Q: What is the target?

A: The bacterial protein ElaA, possibly just one domain of it. The binder is a nanobody, numbered sequentially along its chain rather than by an antibody scheme.

Q: Here is the target: MQWQSRRFSELSASTLYQLLRLRVDVFVVEQQCAYPELDGKDCHPDARHLLAYNDAGDLLAYARLLPPGLSYAEPSIGRVLVNPAFRQHGTGKALMKQAISLCQQYWPHQAIKIGAQEYLSSFYHALGFVAVSDMYLEDDIPHVDMLLSQQ

And the starting nanobody: QVQLVESGGGLVQAGGSLRLSCAVSGRTVNSYLSGWFRQAPGKEREFVATITARLGNTLYADSVKGRFTISRDTAKNMVFLQMNSLKIEDTALYYCAVAFGPGVLPLDDEEAYAYWGQGTQVTVSS

Predicted starting complex, target first:
Amino acid sequence: MQWQSRRFSELSASTLYQLLRLRVDVFVVEQQCAYPELDGKDCHPDARHLLAYNDAGDLLAYARLLPPGLSYAEPSIGRVLVNPAFRQHGTGKALMKQAISLCQQYWPHQAIKIGAQEYLSSFYHALGFVAVSDMYLEDDIPHVDMLLSQQ
Amino acid sequence: QVQLVESGGGLVQAGGSLRLSCAVSGRTVNSYLSGWFRQAPGKEREFVATITARLGNTLYADSVKGRFTISRDTAKNMVFLQMNSLKIEDTALYYCAVAFGPGVLPLDDEEAYAYWGQGTQVTVSS
Repeated sequence: MQWQSRRFSELSASTLYQLLRLRVDVFVVEQQCAYPELDGKDCHPDARHLLAYNDAGDLLAYARLLPPGLSYAEPSIGRVLVNPAFRQHGTGKALMKQAISLCQQYWPHQAIKIGAQEYLSSFYHALGFVAVSDMYLEDDIPHVDMLLSQQ
Repeated sequence: QVQLVESGGGLVQAGGSLRLSCAVSGRTVNSYLSGWFRQAPGKEREFVATITARLGNTLYADSVKGRFTISRDTAKNMVFLQMNSLKIEDTALYYCAVAFGPGVLPLDDEEAYAYWGQGTQVTVSS
């Protein structure tokens, strides 16, 4: 598995189109949820686009890493997805471990915040995240905010 | 709440065919993933096939690829598994499973699925 973490300005048009198409296919088309998925945060100079590729160059997984103060007071990991077009084992855990490591490198001495689907709480808890909100609905799907304390 | 009801299981001779159905009720919003898992006696539950709701991306376990076809009827909120060229080793309890939102887990991981049916038995005889 090959990892890339890119600022917006470092993405080629081809790569940017590929990752945004994947996000829109998953979060808008598959969920049948019309909303501005391109929310203006992608082009923030400190935002990072974390991409996972197989040896054939297929995009397997993606996450967006946002600096403190942009979505939350804490740095955050969002737009987390595994590409439904490809078979893969353990990719989501590897993606989150890489995302956490990069957030700690880019924004040291800070907690990391996520908005997690509630039924995945055990997965995130195994990575060290702890729930910090009551359950809420986003697009009729139960969510909870979770926080990974600074190390 | 959300309920999944499998049907279409039964006894079939090796080489035969069977079609499983899964009806999803209690929620009208689209399932992101609809999949099938199976568990033979004394074995761990294993992935069989999955399909996404709108774009129809499919994934199959290697052991069933080319023999099984997953499909869905979006209007009826149903998922199907067409099983052809059945083998004795396909004997198992078959579960339908869904996730309503995209997740971080691989599509062949049972933890990627939030809701499960009770299962329907498929028995393949020689």

Where do they meet?

A: CDR2 lies against the target's helix around V29 and E30, while CDR3 reaches its hydrophobic V80, L120 and F123 and its loop around R87. All structures and binding effects here are computed predictions, not measurements.

Q: What is your verdict on F100→L: a help, a hindrance, or neither?

A: Neither, as predicted. F100 in CDR3 only grazes the target's I141, and leucine makes no steady contact, so there seems little to lose. Phenylalanine stays.

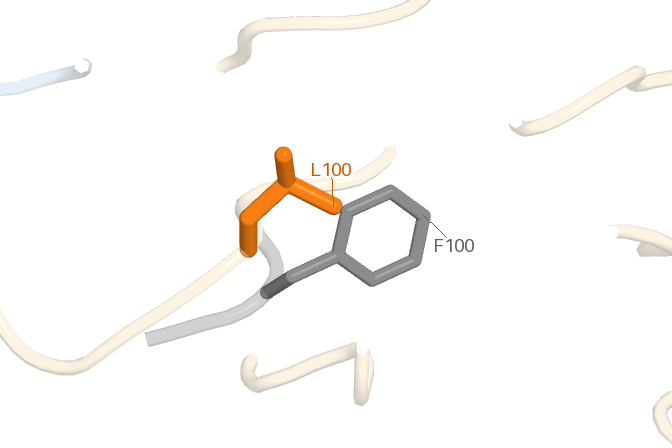
F100→L, with no target residue near enough to draw; close-ups show old side chains in gray, new ones in orange and target residues in blue. In every panel, a dashed line is a polar contact in that particular model; the description keeps to bonds found in a majority of the models.

Q: How would you sum up N30→S/G101→S?

A: A predicted decline. N30 in CDR1 rests against the target's Q32, and G101 in CDR3 skims its Q31, Q117, Y119 and I141. The candidate has no reliable placement, and neither serine can be blamed individually. Both are dropped.

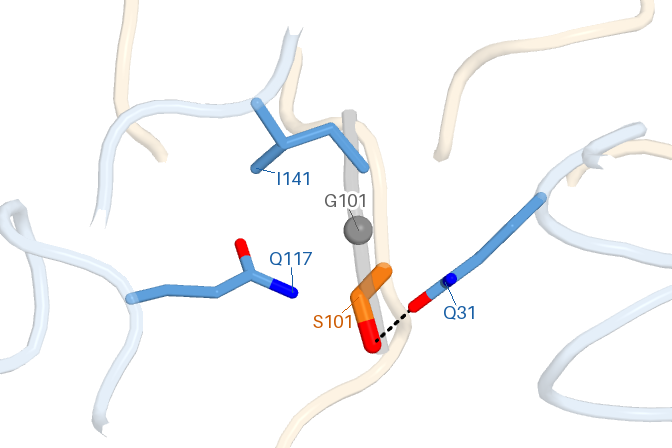
G101→S beside target Q31, Q117 and I141.

Q: Is R54→F harmful or helpful?

A: Harmful, by prediction. R54 in CDR2 lies against the target's V29, E30 and Q32, hydrogen-bonding to Q32 and, through its backbone, to E30. Phenylalanine leaves the pose uncertain and is rejected. A rigid, bulky ring may fit this largely polar edge poorly.

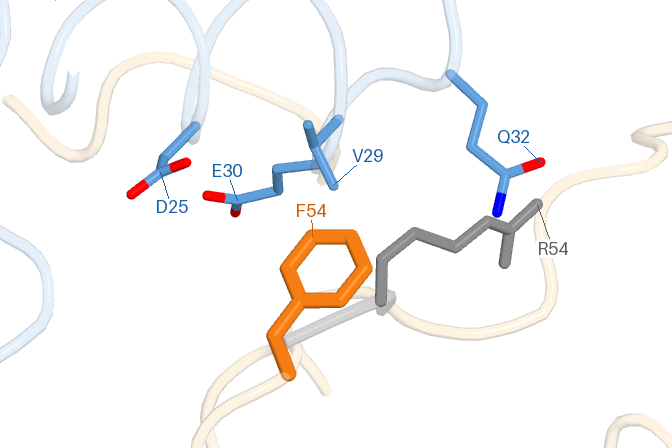
R54→F with target D25, V29, E30 and Q32.

Q: Does A53→D help or hinder?

A: It is expected to hinder. The backbone of A53 in CDR2 hydrogen-bonds to the target's E30. Aspartate gives no dependable pose, plausibly because two negative charges repel. Alanine stays.

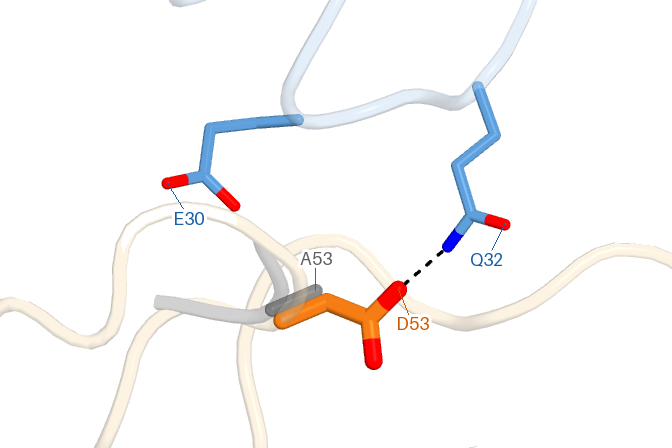
A53→D near target E30 and Q32.

Q: What does V104→W do to binding?

A: Weakens it, in the prediction. V104 in CDR3 nestles among the target's V80, G92, F123 and Y124. Tryptophan suits such hydrophobic company but is probably too large, and no convincing complex emerges. It is discarded.

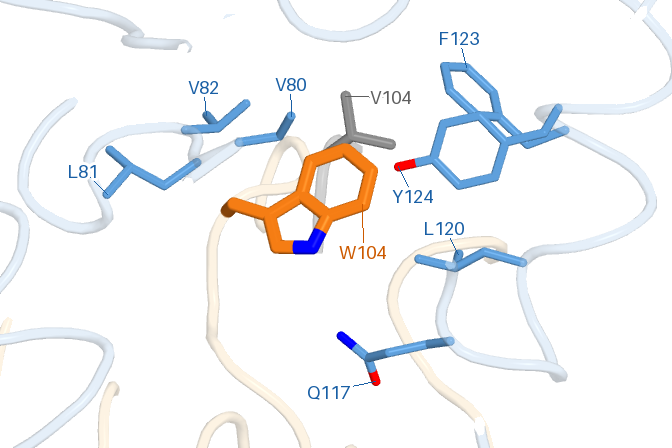
V104→W laid onto the earlier design's pose, among target V80, L81, V82, L120, F123 and Y124.

Q: Is R27→I/A112→F helpful or harmful?

A: Predicted to be harmful. R27 in CDR1 touches the target's D140 and hydrogen-bonds to its backbone, while the backbone of A112 in CDR3 bonds to the target's Y119. The pose becomes uncertain. Losing arginine's polar end or adding a ring could each be responsible, and neither substitution is kept.

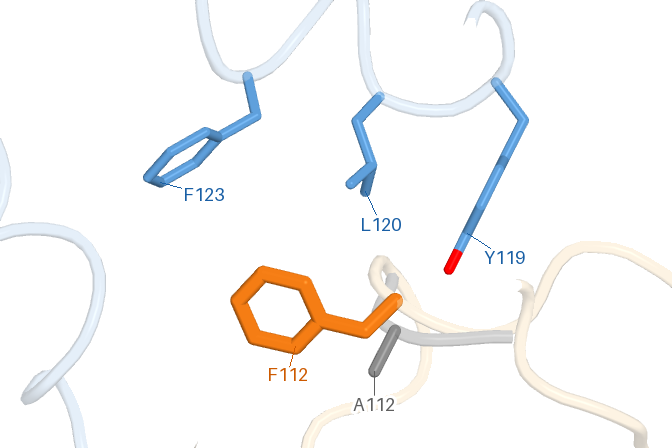
A112→F laid onto the earlier design's pose, near target Y119, L120 and F123.

Q: Your verdict on R54→A/V104→A?

A: A predicted help. A54 gives up arginine's contacts with the target's Q32 but keeps the packing on V29 and E30 and the backbone bond to E30. A104 packs only against the target's F123. Elsewhere, binder L59 gains target F86, and binder P106 loses target H89. Smaller side chains may let the loops settle more comfortably, though the credit cannot be divided. This becomes the current lead.

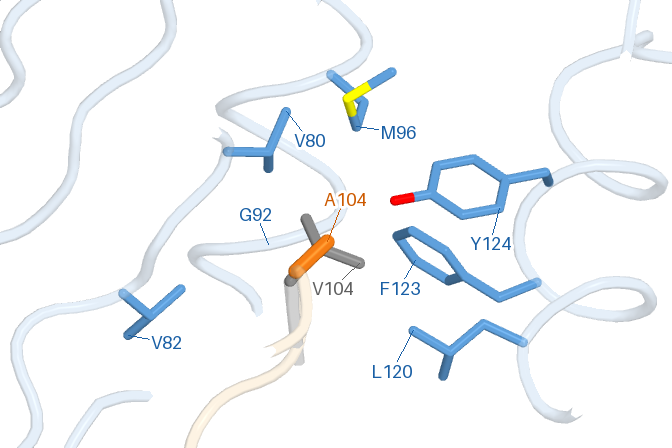
V104→A among target V80, V82, G92, L120, F123 and Y124.

Q: Briefly, what follows from Y32→F/A99→V?

A: A steep predicted decline. Y32 in CDR1 leans on the target's V26 and E30, and A99 in CDR3 brushes its Y119. The candidate cannot be placed reliably. The missing hydroxyl or valine's extra bulk might explain that, and the current lead keeps both original residues.

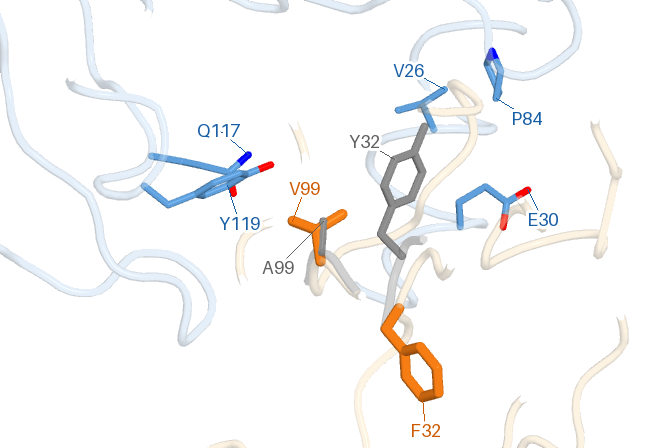
Y32→F/A99→V laid onto the earlier design's pose, with target V26, E30, P84, Q117 and Y119.

Q: Does G103→P harm or help the complex?

A: It harms it badly, by prediction. G103 in CDR3 only skims the target's V80, L81, V82, Q117 and L120, yet proline leaves no trustworthy pose. The loop may need a backbone shape that proline cannot adopt, so glycine stays.

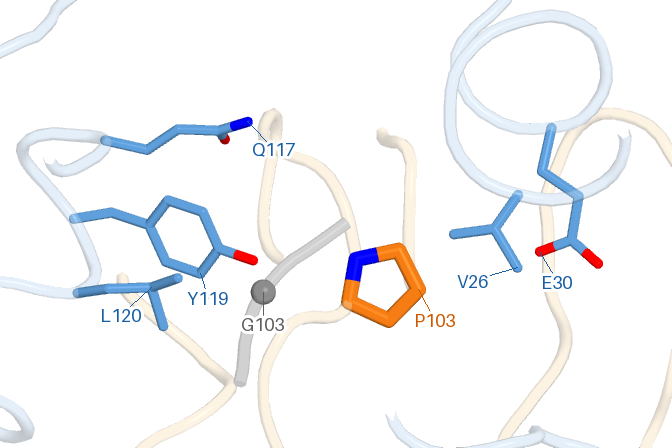
G103→P with target V26, E30, Q117, Y119 and L120.

Q: Is Y32→R a help, a hindrance, or neither?

A: A major hindrance, as computed. Arginine could in principle pair with the target's E30, but it replaces a ring packed against V26 and E30, and the pose becomes doubtful. Charge apparently cannot stand in for that ring. Tyrosine stays.

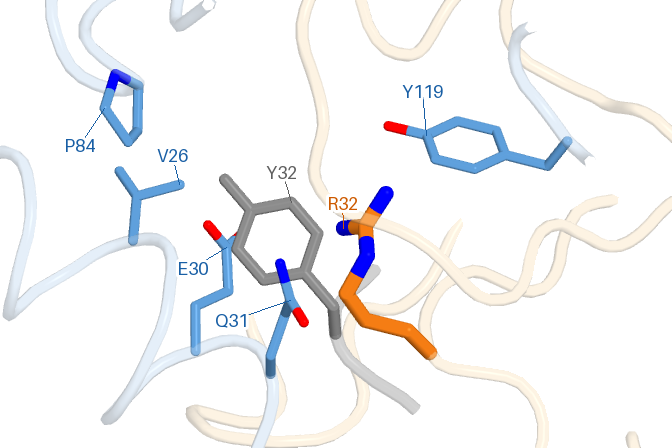
Y32→R near target V26, E30, Q31, P84 and Y119.

Q: How would you describe the effect of A104→Y?

A: A large predicted decline. Binder A104 sits against the target's F123, and tyrosine yields no credible placement. Together with the tryptophan result, this suggests too little room for an aromatic ring. Alanine stays.

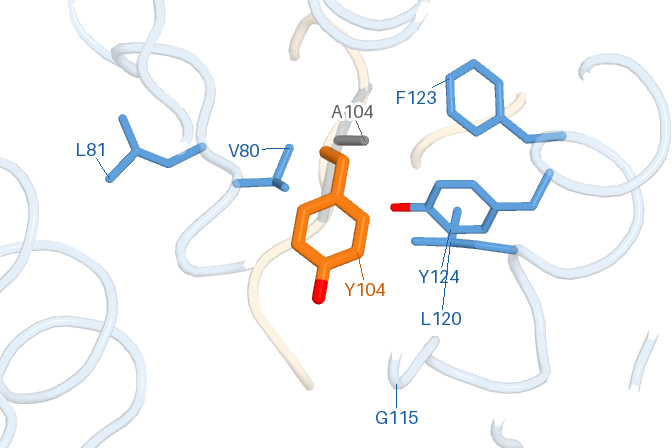
A104→Y among target V80, L81, L120, F123 and Y124.

Q: Is D108→T harmful or helpful?

A: Very harmful, the prediction says. D108 in CDR3 forms a salt bridge with the target's R87, whereas neutral threonine merely grazes Q88 and H89. The lost charge pair is the likely cause, and aspartate is retained.

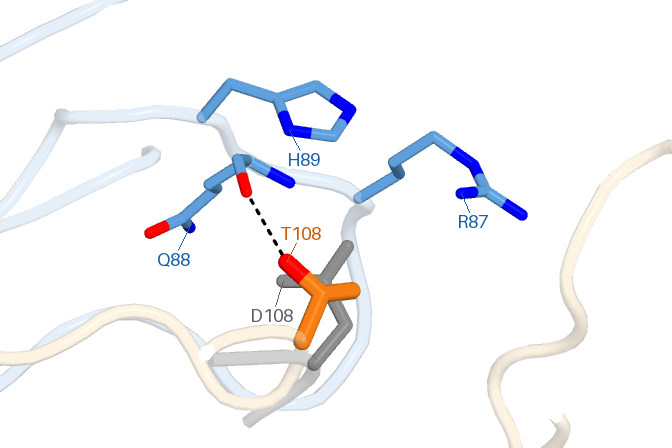
D108→T beside target R87, Q88 and H89.

Q: What is the verdict on G101→Y?

A: A help, as modelled. Binder G101 offers a backbone hydrogen bond to the target's Q117. Tyrosine instead packs against V26, E30 and Q31, with a backbone bond to Q31.

Elsewhere, binder N30 gains a backbone bond to target Q32, binder G103 bonds backbone to backbone with target V82, and binder A104 packs on target V80. Binder R27 loses its bond to target D140, and binder Y32 leaves target V26 and E30. The new ring seems to take over that helix surface, and this becomes the current lead.

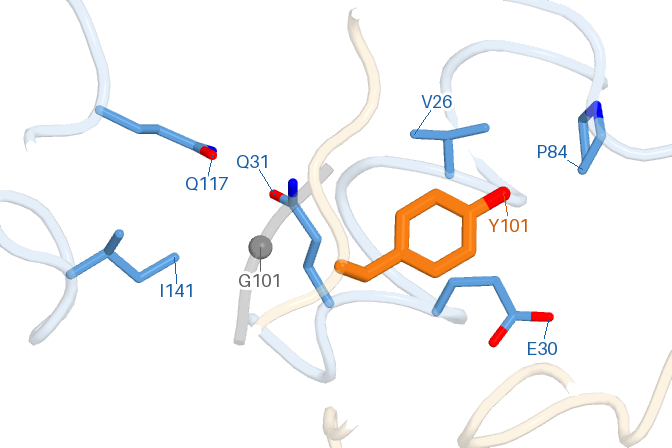
G101→Y with target V26, E30, Q31, P84, Q117 and I141.

Q: And G103→P in this background?

A: Decline, by prediction. Proline has no backbone NH to donate, and the bond to the target's V82 disappears, leaving only glancing contacts. Binder Y101 cedes target V26 and E30 to binder Y32, binder N30 loses its bond to target Q32, and binder T52 gains target P84. Both proline results fit a loop that needs glycine's freedom, so it stays.

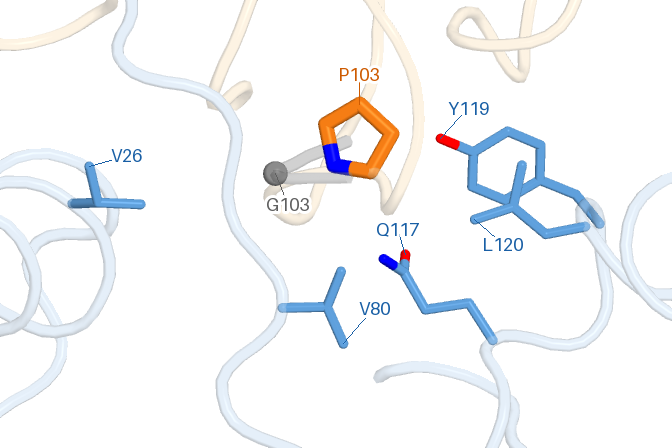
G103→P near target V26, V80, Q117, Y119 and L120.

Q: Is A104→T helpful or harmful?

A: Harmful, as computed. Both residues pack on the target's V80, while a backbone bond to its Y119 shifts from binder A114 to F100. The contacts do not clearly explain the drop, though a branched, polar side chain may suit this tight hydrophobic spot poorly. Alanine stays.

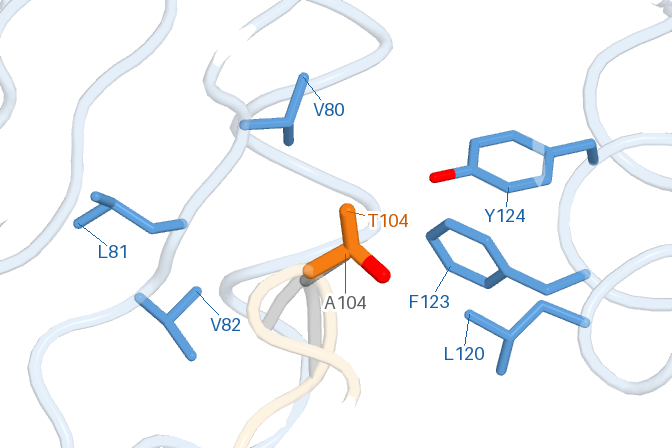
A104→T among target V80, L81, V82, L120, F123 and Y124.

Q: Does P102→S help, hinder, or do neither?

A: It is predicted to help. In the current lead, P102 in CDR3 only brushes the target's Q31, Q117, Y119 and L120. Serine brushes those plus V26, F27 and V80. Binder Y101 loses its packing on target Q31, and binder A114 its bond to target Y119. Contacts do not account for the gain; perhaps removing proline relaxes the loop. This becomes the current lead.

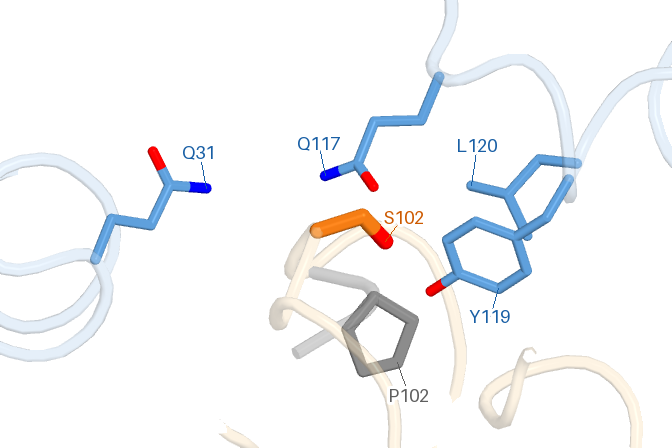
P102→S with target Q31, Q117, Y119 and L120.

Q: What is the consequence of N57→T for binding?

A: Essentially none is predicted. N57 in CDR2 grazes the target's E30, while threonine packs on its P84, and binder A54 loses contact with target Q32. The gain and loss may cancel. Asparagine stays.

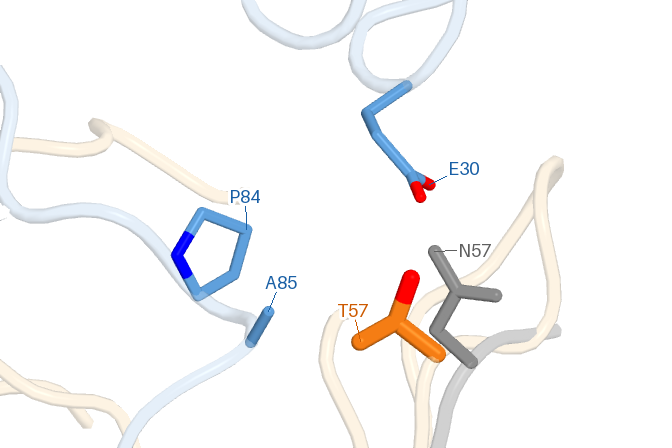
N57→T near target E30, P84 and A85.

Q: Which design comes out best overall?

A: The one carrying R54→A/G101→Y/P102→S/V104→A. Its interface is confidently modelled, and it is predicted to bind far better than the starting nanobody.

Its sequence is: QVQLVESGGGLVQAGGSLRLSCAVSGRTVNSYLSGWFRQAPGKEREFVATITAALGNTLYADSVKGRFTISRDTAKNMVFLQMNSLKIEDTALYYCAVAFYSGALPLDDEEAYAYWGQGTQVTVSS

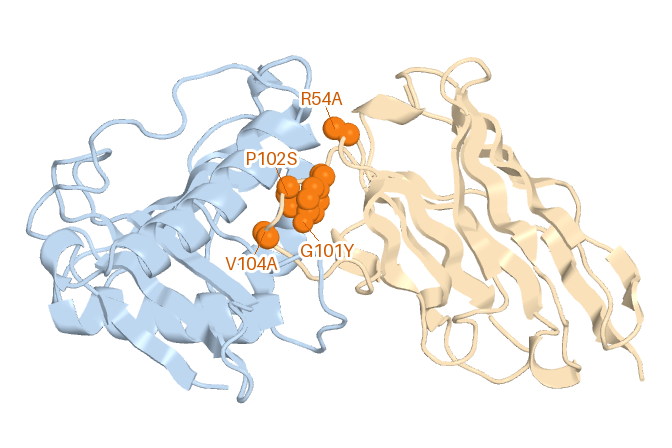
The final complex, with the target pale blue, the binder pale orange and side chains that differ from the start as orange spheres.

Q: What does this target want from a binder?

A: At the target's helix, the predictions favor CDR2 hydrogen bonds to E30 from T52 and the backbone of binder residues 53 to 55, with small alanines at 53 and 54. They also favor a tyrosine at binder 101 covering target V26 and E30.

In CDR3, they prefer serine to proline at 102, glycine at 103 for backbone pairing with target V82, and a small nonpolar residue at 104 against target V80, with binder L105 covering target F123. Binder D108 supplies a salt bridge to target R87, and binder R27 makes another to target D140, although R27 is never changed alone.

They argue against an acid at binder 53, phenylalanine at 54, arginine replacing tyrosine at 32, proline at 103, aromatic rings or threonine at 104, and removing the negative charge at 108.